# Nanobody substitutions against GroEL

The target was the bacterial molecular chaperone GroEL, possibly just one domain of it.

Target sequence: MQAARQLRFENLTEIQARTEEIKYYLAEAIKAEKTGKKVEMKKTEEYVIPKELEAKFEEMPQLESSFYKLTPGRQHQYIYHIGQAKRSETRQKRVEKYINQILEGKGMHDK

Starting nanobody, numbered sequentially along the chain: QVQLQESGGGLVQPGGSLRLSCAASGTIISRHTTGWYRQAPGKERELVASIMGGGTIKYAESVEGRFTISRDNVKNTLYLQMNSLKPEDTAMYYCRDQGRDSWGQGTQVTVSS

Computed backbone of the complex, before any changes:
Amino acid sequence: MQAARQLRFENLTEIQARTEEIKYYLAEAIKAEKTGKKVEMKKTEEYVIPKELEAKFEEMPQLESSFYKLTPGRQHQYIYHIGQAKRSETRQKRVEKYINQILEGKGMHDK
Amino acid sequence: QVQLQESGGGLVQPGGSLRLSCAASGTIISRHTTGWYRQAPGKERELVASIMGGGTIKYAESVEGRFTISRDNVKNTLYLQMNSLKPEDTAMYYCRDQGRDSWGQGTQVTVSS
């Protein structure tokens, strides 16, 4: 009986955390819609930051703030591309490749 | 706008404990590197503890073993449990959201007999 109640509280905690995340993405989508920009989002896929990118955020704090200023779609493009590499060394090289573009507020394909 | 509001500071005797809180709005702190910094008079602001979006935690050497950083994702709040406080811990303590490059206004911790 108590285990079932404890499990429900843990699930509620997870739901509330995801609710705040959803509110954030909804607000970003509304901003993009009002400005006429298109936002590509994968509804059920969480933005899991590759560990190599996260390590670079620790080394370069300004990279993290620049990254999160990008639109969600641009963030996803970087995460997806970096994360597709099977080897950590390749993921690290991809992170290194895009540092300056991210610092400049550019998407992966911008010049 | 991102807002970070610290609380929980105060005057405490050496060996005592305090728990700092940082209530956040306009950001999701569980996704970003967040942390506590401190600044004593005449000194530069220094990292005390940080927790990354993926959960990795770092402590300054001077506080490791005595301080514990944590967060409550439902309340969107960052915490710093400070135990075995020393006079050298006296400082203004600031909450930071590194992903949003945002700071709180600080809460004073004073450790004195």

The structures and binding effects below were all calculated, and however plausible, none was measured.

## Step 1: G53P, G54W and G99D

In the binder's CDR2, G53 grazed target E54 and G54 made a backbone hydrogen bond to it. In CDR3, G99 lay lightly against target E64, S65 and Y68.

Computed binding went down sharply, so the starting design remained the parent sequence. The variant had no reliable pose. Glycine fits tight spaces and unusual backbone angles, so replacing three may have crowded the interface, though no single substitution could be blamed.

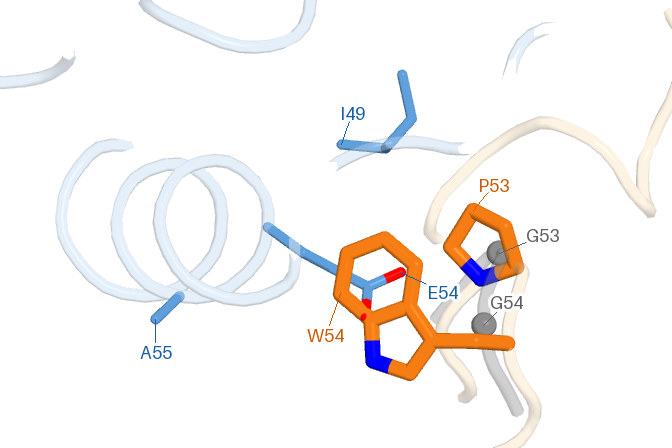
G53P and G54W overlaid on the parent pose near target I49, E54 and A55, with old side chains gray, new ones orange and target residues blue. These views use one predicted model apiece and draw its polar contacts as dashes; the description keeps to bonds found in a majority of the models.

## Step 2: R31S

Binder R31, in CDR1, hydrogen-bonded to target Y68 through its backbone.

The variant was a much poorer predicted binder and was dropped. No dependable binding mode emerged. Serine could in principle make the same backbone bond, so that contact did not explain the loss.

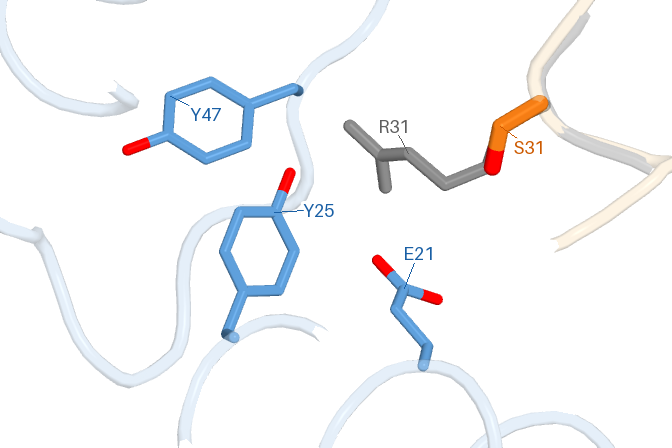
R31S overlaid on the parent pose near target E21, Y25 and Y47.

## Step 3: R31S, G53A and G54S

R31S was now combined with two small CDR2 substitutions. In the parent, R31 and G54 made backbone hydrogen bonds to target Y68 and E54 respectively, while G53 only brushed E54.

The calculation favored this combination, which became the parent sequence. The pose shifted, with S31 keeping the bond to Y68. A53 gained a backbone hydrogen bond to target E54, and S54 bonded to it through both backbone and side chain.

A hydroxyl is a good partner for glutamate, and replacing glycines can steady a loop. Since R31S alone had fared badly, the CDR2 pair probably supplied the benefit, although their separate shares were unknown.

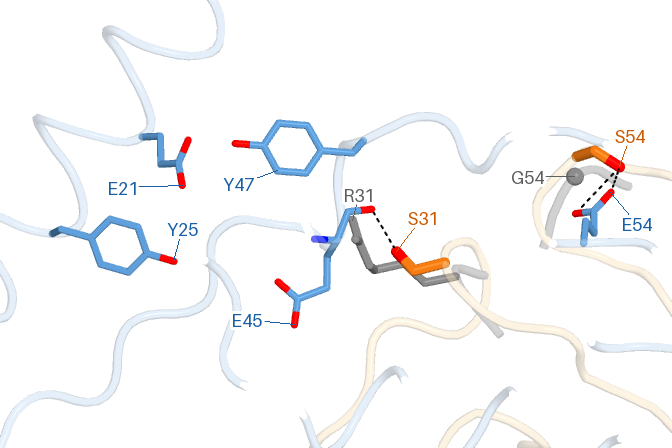
R31S and G54S with target E21, Y25, E45, Y47 and E54.

## Step 4: G99Y

Binder G99 made only glancing contact with E64, S65 and Y68 on the helical surface of the target.

With tyrosine there, the nanobody was expected to be a far weaker binder, and the parent was kept. The model could not place it convincingly. Light contact need not mean spare room: CDR3 may have needed glycine's small size or flexibility to sit this close.

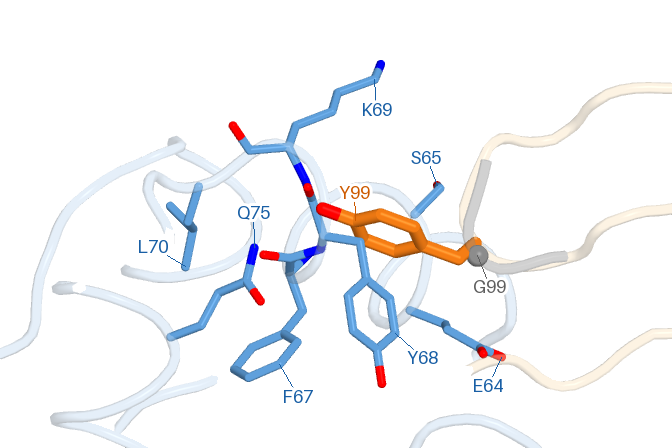
G99Y overlaid on the parent pose near target E64, S65, F67 and Y68.

## Step 5: M52Y, S54G and Q98F

Binder M52 rested against target E54 and E58, and S54 hydrogen-bonded to E54. Q98, in CDR3, lay against target P61 and E64 and hydrogen-bonded to both E64 and the F57 backbone.

This set was strongly disfavored by the calculation and discarded. Its pose was uncertain. Removing two hydrogen-bonding side chains while adding two aromatic rings offered several possible causes, which this step could not separate.

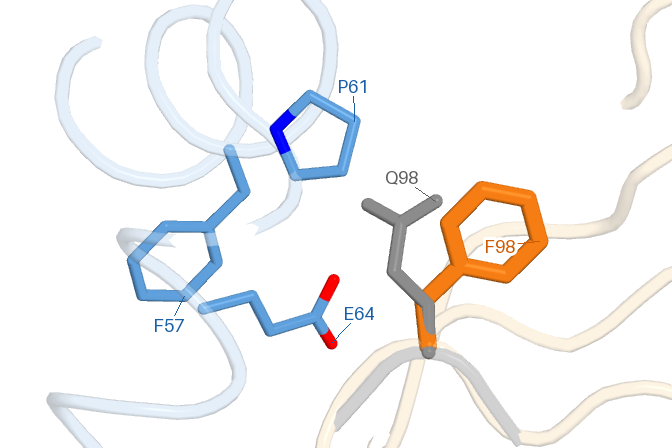
Q98F overlaid on the parent pose near target F57, P61 and E64.

## Step 6: I28T

Binder I28, in CDR1, had leaned on target Y24 in the starting design but had no persistent contact in the parent sequence.

Computed binding was essentially unchanged, so isoleucine stayed. The pose moved, but T28 found no lasting partner either. The position was probably too peripheral in this parent for the added polarity to matter.

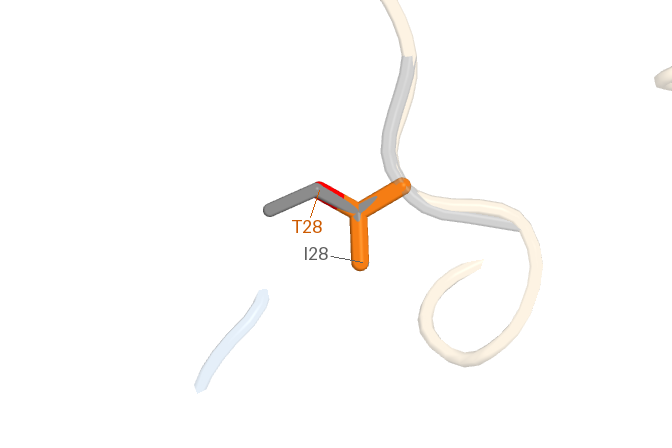
I28T with the parent overlaid on the new pose and no target residue near enough to draw.

## Step 7: R100S

Binder R100, in CDR3, hydrogen-bonded to the backbone of target Y68.

Predicted binding went down, and the substitution was not kept. The pose shifted and S100 made no consistent contact. Serine was probably too short to replace arginine as a donor to the target backbone.

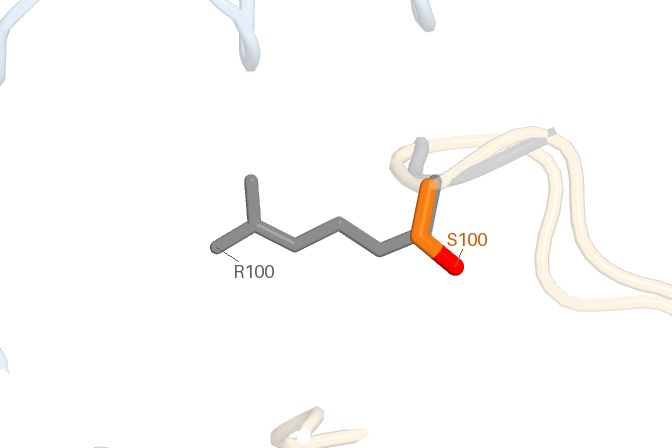
R100S with the parent overlaid on the new pose and no target residue within drawing range.

## Step 8: T33R

Binder T33, in CDR1, hydrogen-bonded to target E64 through both its backbone and its hydroxyl.

Arginine made this a much poorer predicted binder, leaving the parent in place. No trustworthy pose was found. A positive charge might seem ideal beside target E58 and E64, but the long side chain probably did not fit where compact threonine had sat.

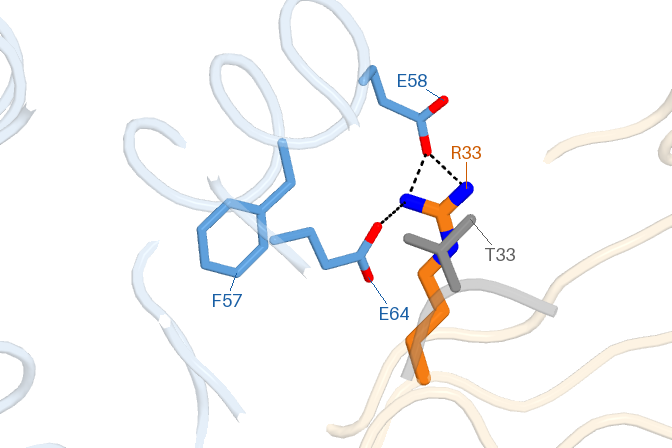
T33R with target F57, E58 and E64.

## Step 9: S31N, S54A and G99I

Binder S31 made a backbone bond to target Y68, S54 held target E54, and G99 skimmed target E64, S65 and Y68.

Computed binding fell steeply and the set was rejected. The variant lacked a credible pose. Losing the hydroxyl at 54 and adding bulk at 99 were both plausible causes, and S31N could not be judged separately.

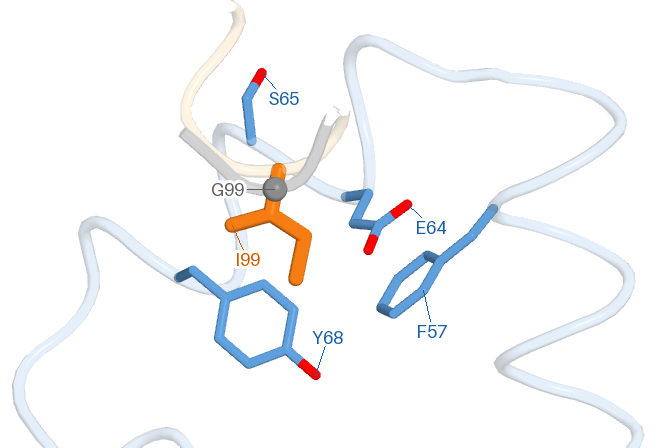
G99I overlaid on the parent pose near target F57, E64, S65 and Y68.

## Step 10: T33R, G99R and D101P

Binder T33 bonded to target E64, G99 sat lightly beside target E64, S65 and Y68, and D101 in CDR3 just reached target S65.

The calculation heavily disfavored the variant, and the parent stood. In a shifted pose, R33 formed salt bridges with target E58 and E64, while R99 paired with target E46 and lay against Y68. P101 had no stable contact. Binder I28 and H32 gained hydrogen bonds to target E46 and Y68, respectively.

However, three hydrogen bonds from binder to target disappeared: S31 to Y68, the S54 side chain to E54, and Q98 to F57. The new charge pairs apparently did not make up for disturbing the original fit.

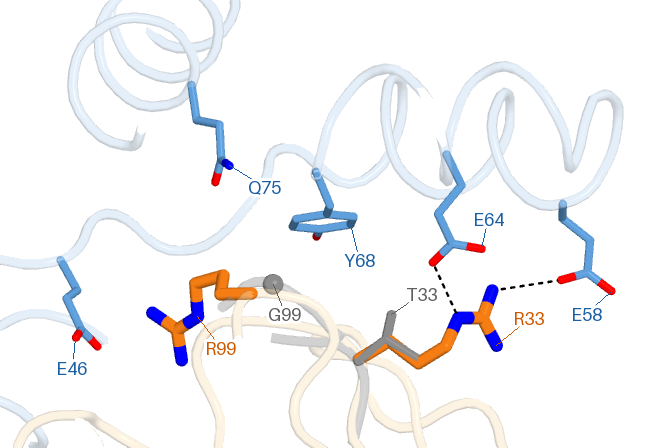
T33R and G99R with target E46, E58, E64 and Y68, the parent overlaid on the new pose.

## Step 11: A53N, S54R and G99M

Binder A53 and S54 both hydrogen-bonded to target E54, and G99 was in slight contact with target E64, S65 and Y68.

The result was expected to be a much weaker binder and was set aside. Its placement on the target was unresolved. All three residues grew, so crowding was a reasonable guess, even with an arginine offered to target E54.

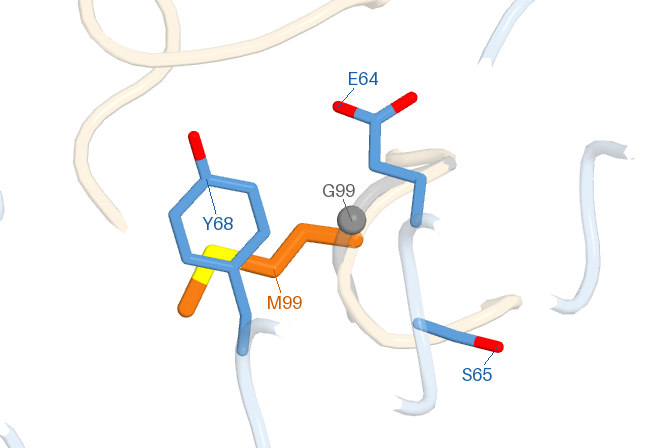
G99M overlaid on the parent pose near target E64, S65 and Y68.

## Step 12: T33I

This substitution replaced the hydroxyl of binder T33, which shared the task of hydrogen-bonding to target E64 with the residue's backbone.

Computed binding went up, and the variant became the parent sequence. In an adjusted pose, I33 kept the backbone bond and nestled against target F57, E58 and E64. Binder G99 also gained a backbone hydrogen bond to E64.

Isoleucine retains threonine's branched shape with more nonpolar surface. Covering the phenylalanine and the carbon stems of the glutamates was probably worth more than the hydroxyl bond.

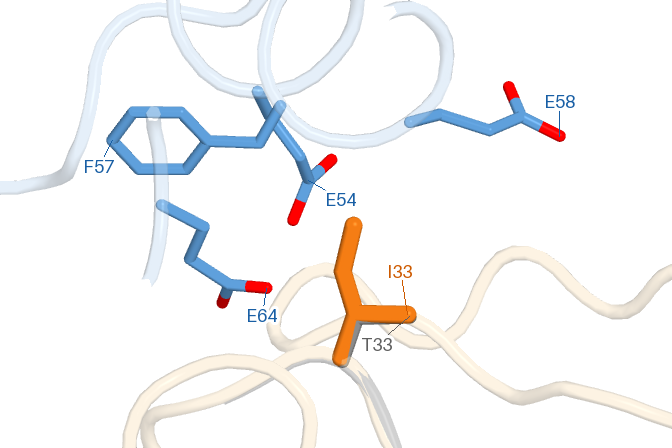
T33I with target E54, F57, E58 and E64, the parent overlaid on the new pose.

## Step 13: S30T, Q98F and G99K

Binder S30, in CDR1, grazed target A17. Q98 contacted target F57, P61 and E64, and the G99 backbone bonded to E64.

This was a far poorer predicted binder and went no further. The model settled on no clear pose. The CDR3 substitutions were the likelier culprits, since both affected residues bonded to target E64, but none of the three was isolated.

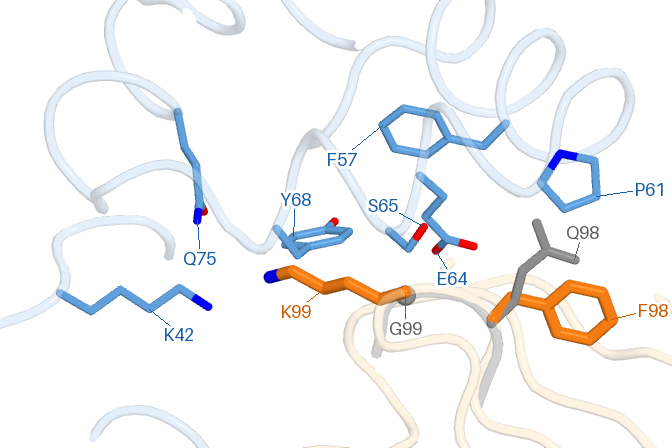
Q98F and G99K overlaid on the parent pose near target F57, P61, E64, S65 and Y68.

## Step 14: I33N

Binder I33 lay against target F57, E58 and E64, with a backbone bond to E64.

Predicted binding dropped a long way, so isoleucine was retained. No well-defined pose remained. Asparagine is polar and lacks the branch next to the backbone shared by threonine and isoleucine, suggesting that shape and nonpolar contact mattered most here.

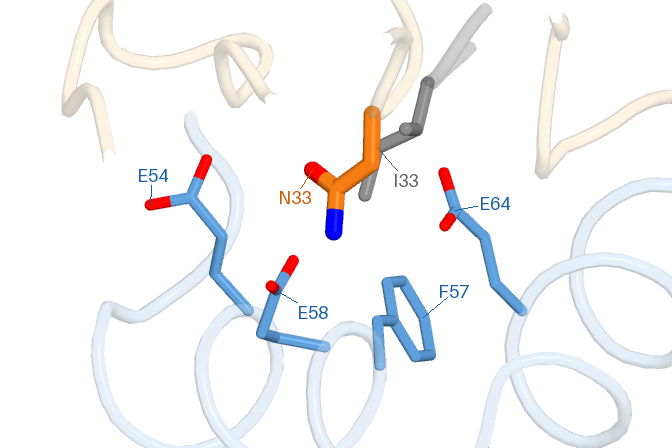
I33N with target E54, F57, E58 and E64.

## Step 15: S54T

Binder S54 held target E54 with backbone and side-chain hydrogen bonds.

Threonine was disfavored by the calculation, and serine stayed. T54 preserved both bonds, and both it and binder I33 gained packing against target E54. These contacts did not explain the decline, though the extra methyl may have strained the loop.

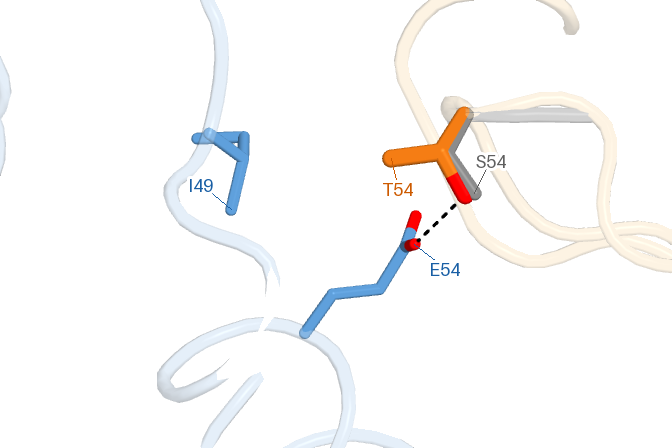
S54T with target I49 and E54, the parent overlaid on the new pose.

## Step 16: Q98M

Binder Q98 rested on target P61 and E64 while hydrogen-bonding to E64 and the F57 backbone.

The methionine variant was expected to be a far weaker binder and was not adopted. It could not be positioned reliably. Methionine is similar in size but has no amide, which pointed to glutamine's hydrogen bonds as the important feature.

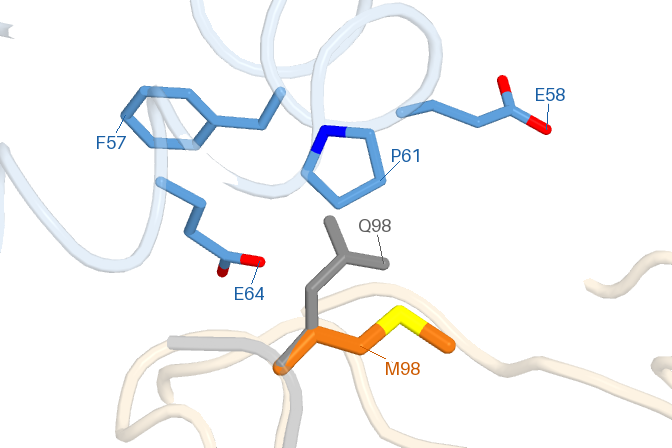
Q98M overlaid on the parent pose near target F57, E58, P61 and E64.

## Step 17: M52A, R96Y and D101G

Binder M52 spanned target E54 and E58. In CDR3, R96 and D101 made marginal contact with target P61 and S65, respectively.

Computed binding went down greatly, and the parent was kept. A52 reached only E54, Y96 had no regular partner, and G101 still brushed S65. Binder G99 lost its bond to target E64. Reduced CDR2 packing and a disturbed CDR3 may both have contributed.

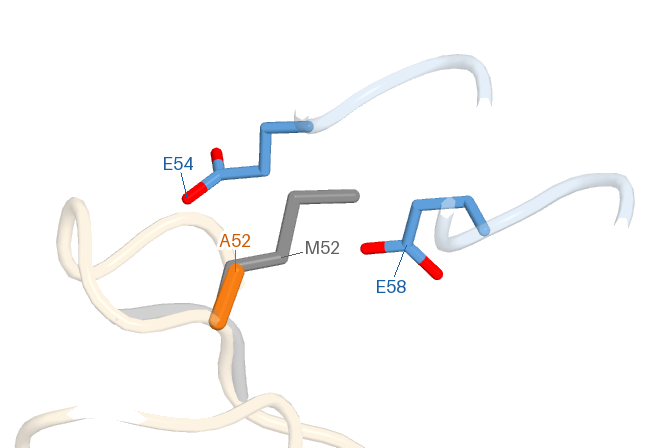
M52A with target E54 and E58, the parent overlaid on the new pose.

## The resulting design

The best design came from step 12 and carried R31S, T33I, G53A and G54S. It was a much better predicted binder than the start, with moderate confidence in the modelled interface.

Final sequence: QVQLQESGGGLVQPGGSLRLSCAASGTIISSHITGWYRQAPGKERELVASIMASGTIKYAESVEGRFTISRDNVKNTLYLQMNSLKPEDTAMYYCRDQGRDSWGQGTQVTVSS

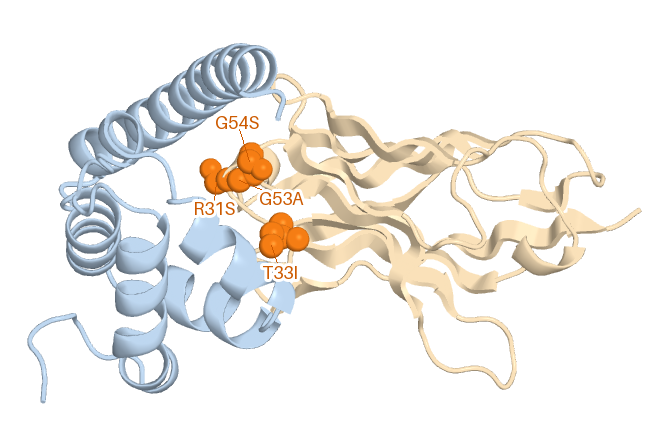
The whole final complex, with the target pale blue, the binder pale orange and side chains differing from the start as orange spheres.

## What this target wants from a binder

The predictions favored a close fit to the acidic helical surface from target E54 to Y68. At binder position 33, they preferred a branched, nonpolar side chain against target F57, E58 and E64. They also favored Q98 for its hydrogen bonds and glycine at 99, whose backbone bonded to target E64.

In CDR2, small A53 and S54 suited target E54, with serine preferred to threonine. Binder M52 covered target E54 and E58, and binder K58 formed a salt bridge with target E58.

In the final model, binder I28 rested on target E21 and Y24, S31 bonded to target E21 and Y68, and H32 packed against Y68. S31 was favored only alongside the CDR2 substitutions, and arginine was preferred to serine at binder position 100.

The calculations argued against bulk at binder positions 53, 54 and 99, although most of that evidence came from combined substitutions. They also disfavored arginine or asparagine at 33 and losing the amide at 98. Despite the target's many glutamates, no variant with added positive charge improved predicted binding.